User: The target is a porin family protein from Rhodobacterales.

Target sequence: MKRIALASGLALALSAPALQADPAFGLGVSYVFGGGTSDVAIGARAFSDDTPHEGVVSLGLDYKLGSQSLRPNIGAAYLDDDVYGDVSLGYDFGTKGVDFGVGLGGWGN

Starting minibinder: NNHHEEDEKKVKEAFAKAFEVPAKGYVEIEEAVEKARKEGKSEEEIEEIVAKIMAKLLEQLEEILAPLA

The two are predicted to dock like this:
Amino acid sequence: MKRIALASGLALALSAPALQADPAFGLGVSYVFGGGTSDVAIGARAFSDDTPHEGVVSLGLDYKLGSQSLRPNIGAAYLDDDVYGDVSLGYDFGTKGVDFGVGLGGWGN
Amino acid sequence: NNHHEEDEKKVKEAFAKAFEVPAKGYVEIEEAVEKARKEGKSEEEIEEIVAKIMAKLLEQLEEILAPLA
Repeated sequence: MKRIALASGLALALSAPALQADPAFGLGVSYVFGGGTSDVAIGARAFSDDTPHEGVVSLGLDYKLGSQSLRPNIGAAYLDDDVYGDVSLGYDFGTKGVDFGVGLGGWGN
Repeated sequence: NNHHEEDEKKVKEAFAKAFEVPAKGYVEIEEAVEKARKEGKSEEEIEEIVAKIMAKLLEQLEEILAPLA
């Protein structure tokens, strides 16, 4: 159950009131780099605002296809009408390292 | 014309800071993880350190981006 403590701490810290007000959700793909090896990930995002054409804060969870591991992440995103683009900083539980991601996907709420 | 330029400048500065936070956060996390491993800390201790840094970075991003929302 030791992993529950990290996930709980991260979830509590990332549940700031601004992130909980009028959230939006997305699904997409990311190119992940900077952790020693590049990878491709699929994942979900929660955004701090659901107003299109704005910059928002993101909280996400990725599954990296190469390393086959989970990568919780935070970042900044731009919401267009039905697509988003983002940059993220994540920590990969499998490779046990930090990395960056750039991603694109669809969003809605 | 001058007030349009100043408004654009403030928006550009906010976005620049929003991208800068993850870039500096990467370095901060890398250094903290490296130090913790050299000190012999457990994986759970390292993950806690990372979570605390990520929470701080998220809060910084929220402060920078809130005026744009």

Model: Every structure and outcome here is a computed prediction, untested by experiment.

User: Is binding lost with F19Q and A69F in the binder?

Model: Yes, predicted binding declines. F19, in the binder's first helix, rests against target V87, while A69, at its tail, only grazes target D49 and E54. The variant has no reliable pose. Putting polar glutamine against a valine may cost hydrophobic contact, but the bulky new tail could also be responsible.

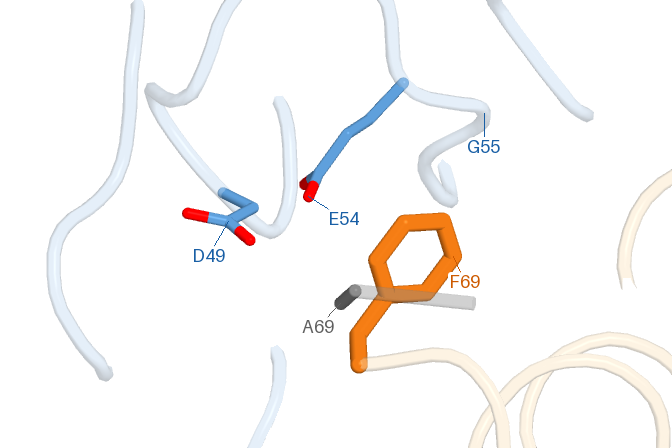
A69F near target D49, E54 and G55, with the variant overlaid on the parent's pose, the old side chain gray, the new one orange and target residues blue. Each close-up shows one of several predicted models, with close polar atoms joined by dashes; the discussion ignores those that don't recur across predictions.

User: Do E30K and A55L reduce the binder's affinity for the target?

Model: Yes, they are predicted to reduce it. Binder E30 lies against target V98, and A55, in the second helix, has no lasting target contact. One change reverses a charge and the other adds bulk, but the variant cannot be placed with confidence, so the contacts leave the cause open.

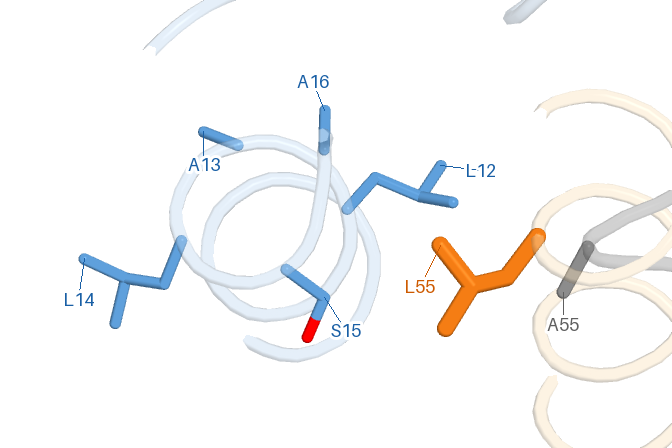
A55L beside target L12, A13, L14, S15 and A16.

User: Weaker or stronger: the binder with E47Y and L61V?

Model: Weaker, by prediction. In the second helix, E47 just brushes target Y91 and F93, while L61 sits on target V57 and G75. No dependable pose emerges. Valine is shorter than leucine and less suited to a helix, so it may support that patch poorly, though its effect cannot be separated from the tyrosine's.

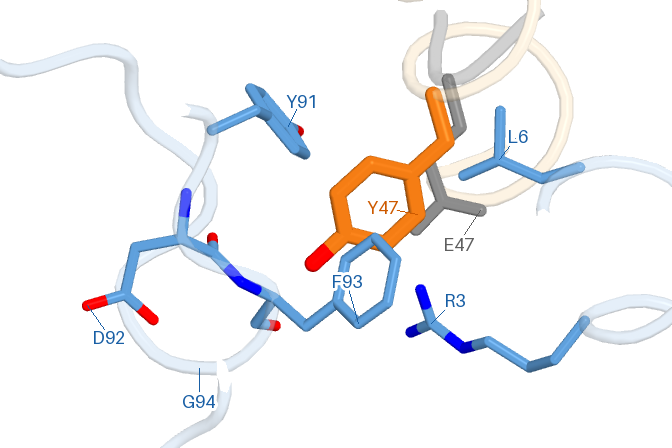
E47Y near target Y91, D92 and F93, overlaid on the parent's pose.

User: What happens to binding when the binder carries Y26R and I29W?

Model: Predicted binding deteriorates. Y26, in the first helix, hydrogen bonds to the backbone of target G34 and nestles against target L89, V98, D99 and F100. Binder I29 also touches target V98. The variant's placement is uncertain. A charged arginine seems a poor substitute for a ring on this mostly hydrophobic patch, and tryptophan may crowd it.

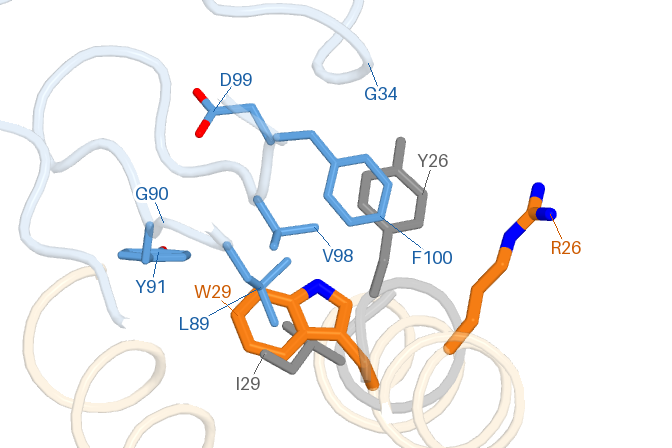
Y26R and I29W near target G34, L89, V98 and F100, overlaid on the parent's pose.

User: Are F19I, R37Y and L65P bad news for binding?

Model: Yes, the prediction is bad news, so the starting design remains the parent sequence. There, F19 meets target V87, R37 hydrogen bonds to the backbone of target K96, and L65 covers target V56 and V57. The variant finds no convincing pose. Proline is a plausible culprit because it disrupts helices, but none of these changes is tested alone.

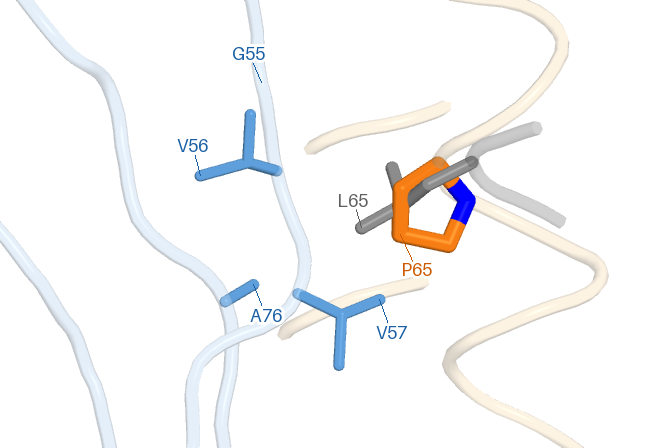
L65P beside target G55, V56, V57 and A76.

User: True or false: the variant with P22M, R37Y and E62Y would outperform the parent sequence in binding.

Model: True, it is predicted to outperform it by a wide margin, and it becomes the parent sequence. Binder P22 hardly reaches target L89 and F100, whereas M22 settles onto target V87, S88 and L89. Methionine offers a flexible hydrophobic chain and probably steadies the first helix too. Y62 keeps the glutamate's contacts with target A18 and V57 and adds target S48, and binder A69 gains a backbone hydrogen bond to target E54.

Y37 gives up the arginine's bond to target K96 and makes no lasting contact, so that bond appears dispensable. The added packing may explain the gain, but the changes share the credit.

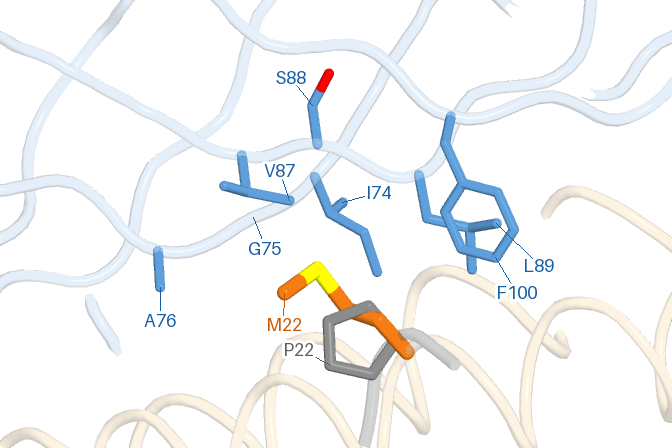
P22M among target G75, V87, S88, L89 and F100.

User: Is binding lost with Y26H and L65A?

Model: Yes, predicted binding declines sharply. H26 still lies on target L89, V98, D99 and F100, but its hydrogen bond goes to the backbone of target V98 instead of G34. L65 covers target V56, V57 and A76, whereas A65 only skims V57. Binder L58 also loses target V57, and A69 loses its bond to target E54. A new contact between binder A51 and target L6 does not compensate. Smaller side chains at both sites probably loosen the fit.

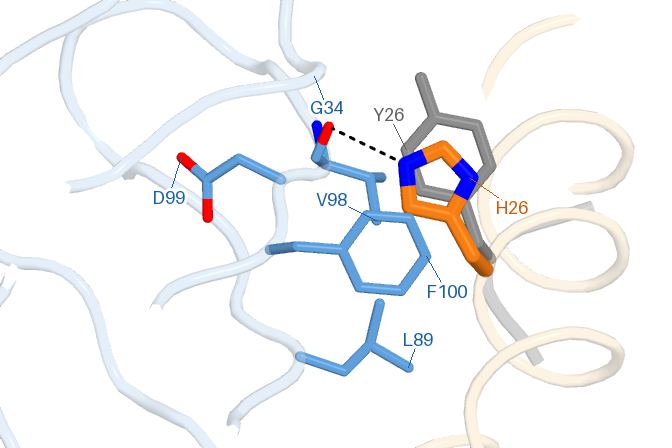
Y26H with target G34, L89, V98, D99 and F100.

User: Do M22F and E47K reduce the binder's affinity?

Model: Yes, they reduce predicted affinity greatly. In the parent sequence, M22 lies along target V87, S88 and L89, and E47 now touches target F93 and forms a salt bridge with target K96. The variant has no trustworthy pose. Lysine would replace that attraction with repulsion, and a rigid phenylalanine may not fit where methionine bends.

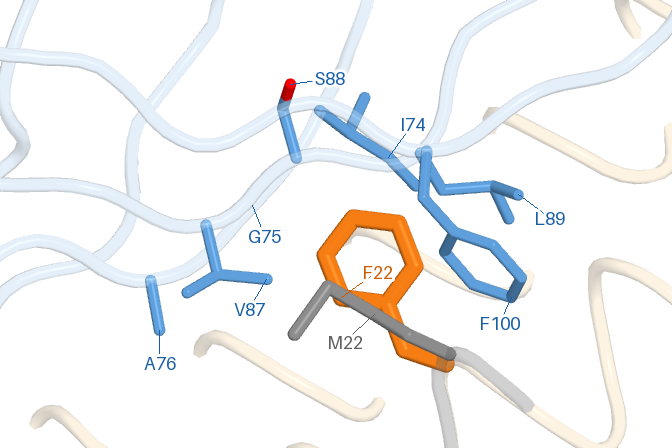
M22F near target V87, S88 and L89, overlaid on the parent's pose.

User: Weaker or stronger: the binder with M22T, Y26A and L65Q?

Model: Much weaker, in the prediction. M22 and Y26 cover the target patch around V87, L89 and V98, while L65 covers the one around V56 and V57. No credible pose remains. Each replacement is smaller or more polar, so the variant probably sheds hydrophobic contact on both helices at once.

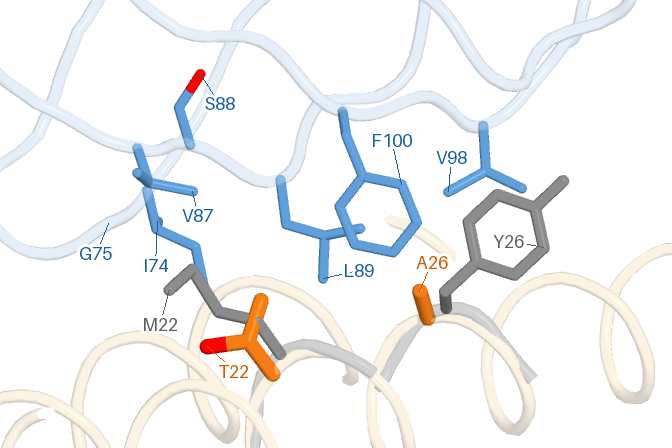
M22T and Y26A near target V87, L89, V98 and F100, overlaid on the parent's pose.

User: What happens to binding when the binder carries E47F and Y62V?

Model: Predicted binding deteriorates badly. Phenylalanine cannot keep the salt bridge from binder E47 to target K96, and valine lacks the reach of Y62, which spans target A18, S48 and V57. Either loss could matter, and the variant's pose is too uncertain to tell which.

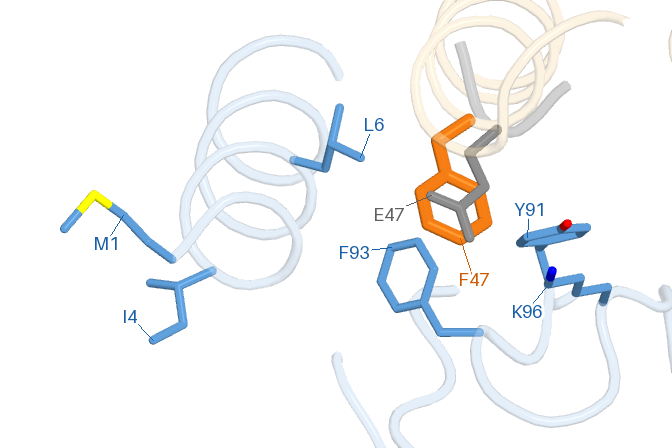
E47F near target Y91, F93 and K96.

User: Are V33M and L58A bad news for binding?

Model: No, they are predicted to be good news, and both join the parent sequence. In the first helix, V33 scarcely reaches target Y91, while the longer M33 rests against it, a pairing that suits methionine and an aromatic ring. In the second, A58 keeps the leucine's contact with target I74 but lets go of V57. Binder L65 gains target G55, and A69 loses its bond to target E54. The smaller alanine may let the helix settle differently, though neither change is isolated.

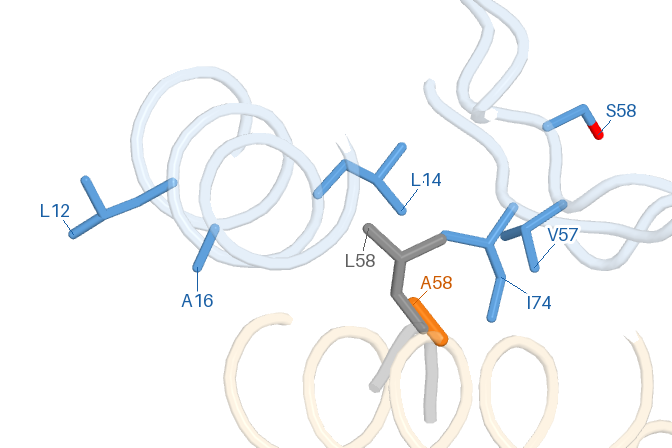
L58A near target V57, S58 and I74.

User: True or false: the Y26A and L65W variant would outperform the parent sequence in binding.

Model: False, it is predicted to underperform by far. W65 retains the leucine's contacts with target G55, V56, V57 and A76, and adds a hydrogen bond to the G55 backbone. A26 keeps only target F100, losing L89, V98 and the bond to G34. That points to the missing tyrosine as the likelier cause, although tryptophan may have its own cost.

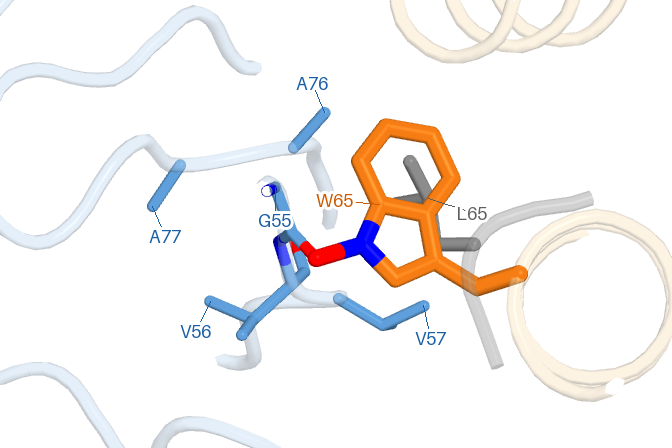
L65W against target G55, V56, V57 and A76.

User: Is binding lost with M33Y, L57M and L65K?

Model: Yes, predicted binding falls steeply. In the parent sequence, M33 meets target Y91, L57 meets target I74, and L65 spreads from target G55 to V57 and onto A76. The variant cannot be positioned reliably. Lysine would bring a charge onto a nonpolar patch, but the other changes could also disturb the fit.

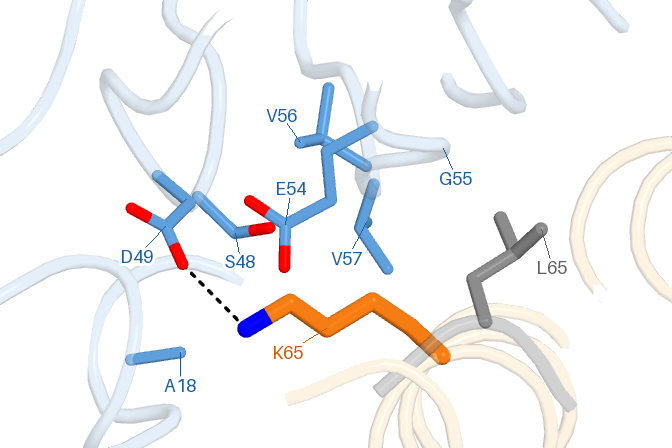
L65K near target D49, E54, G55, V56 and V57.

User: Do M22F and A69L reduce the binder's affinity?

Model: Yes, a large reduction is predicted. M22 ordinarily lines target V87, S88 and L89, and A69 touches target D49. No firm pose is found. Both variants containing M22F fare poorly, which suggests the ring fits badly, but each has another change. Here, that puts a larger hydrophobic group beside the target's aspartate.

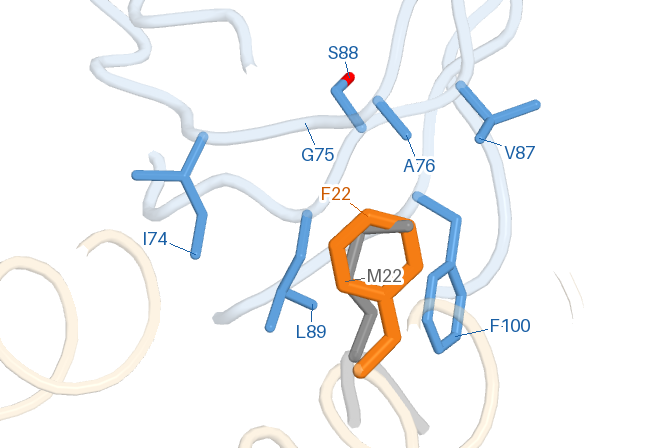
M22F beside target G75, V87, S88 and L89.

User: Weaker or stronger: the binder with V11R and A51L?

Model: Stronger, by prediction, and both are carried into the parent sequence. R11, early in the first helix, leans on target Y78 as the valine does, and arginine can lie favorably along an aromatic ring. A51 has no stable contact, while L51 lightly touches target L10, P72 and F93. Binder E47 regains its salt bridge with target K96, which had lapsed, and binder M54 picks up target G90. The benefit may therefore be partly indirect, and cannot be assigned to either change.

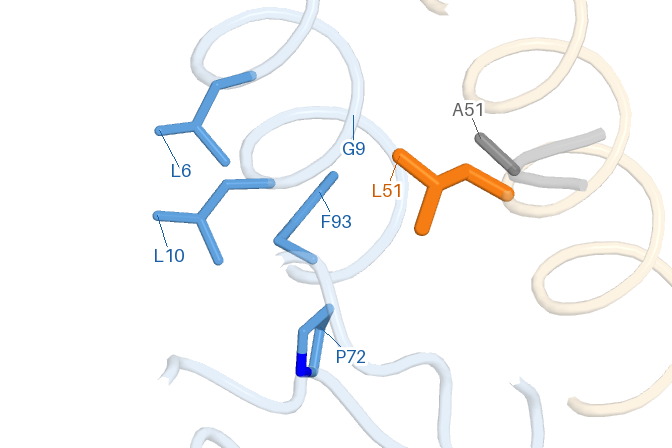
A51L near target L6, L10, P72 and F93.

User: What happens to binding when the binder carries G25A and E43Y?

Model: Predicted binding deteriorates severely, so the parent sequence stays. Binder A25, like the glycine, only grazes target L89. Y43 lies against target K96, which E43 hardly touches. Binder L57 gains target L89, while binder E44 loses target K2. Removing a negative charge near target lysines may hurt, but these modest shifts do not explain so large a drop.

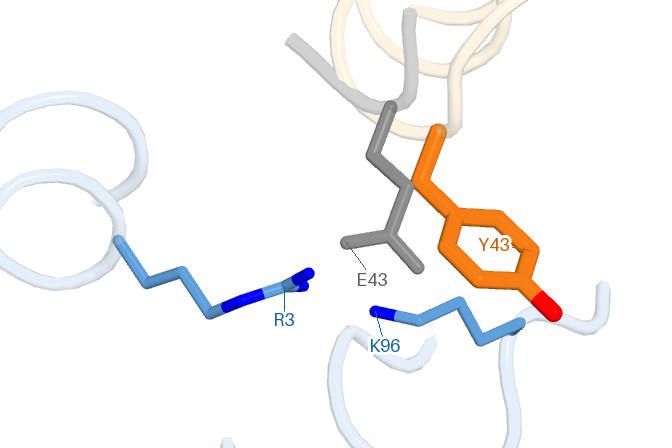
E43Y near target R3 and K96.

User: Which design comes out best overall?

Model: The one carrying V11R, P22M, V33M, R37Y, A51L, L58A and E62Y. It is predicted to bind far better than the starting design, with a confidently modelled interface.

Final sequence: NNHHEEDEKKRKEAFAKAFEVMAKGYVEIEEAMEKAYKEGKSEEEIEEIVLKIMAKLAEQLYEILAPLA

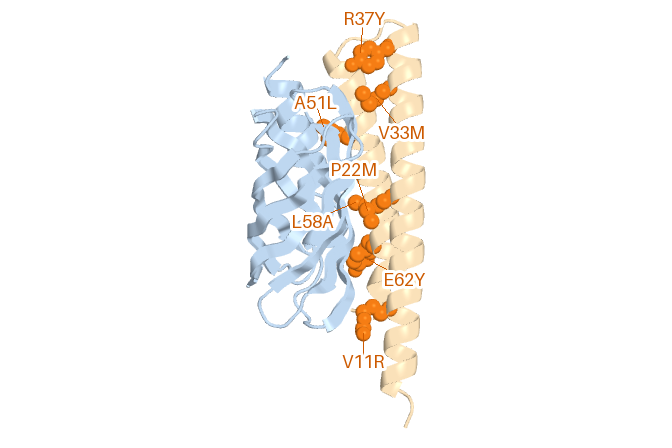
The whole final complex, with the target pale blue, the binder pale orange and side chains that differ from the start as orange spheres.

User: What does this target want from a binder?

Model: The predictions favor broad hydrophobic coverage from both helices. On the first, they favor tyrosine at 26, covering target L89, V98 and F100 and bonding to the G34 backbone. Flexible methionines suit position 22, by target V87 and S88, and position 33, by target Y91. Binder F19 adds contact with target V87, while F15 and R11 meet target Y78.

On the second helix, they favor L61, Y62 and L65 around target V57, glutamate at 47 facing target K96, and leucine at 51. Alanine is enough at 58, beside target I74.

They argue against shrinking or charging positions 26 and 65, putting phenylalanine or threonine at 22, removing the acid at 47, and placing proline in these helices. Every variant combines changes, so these preferences remain inferences about individual positions.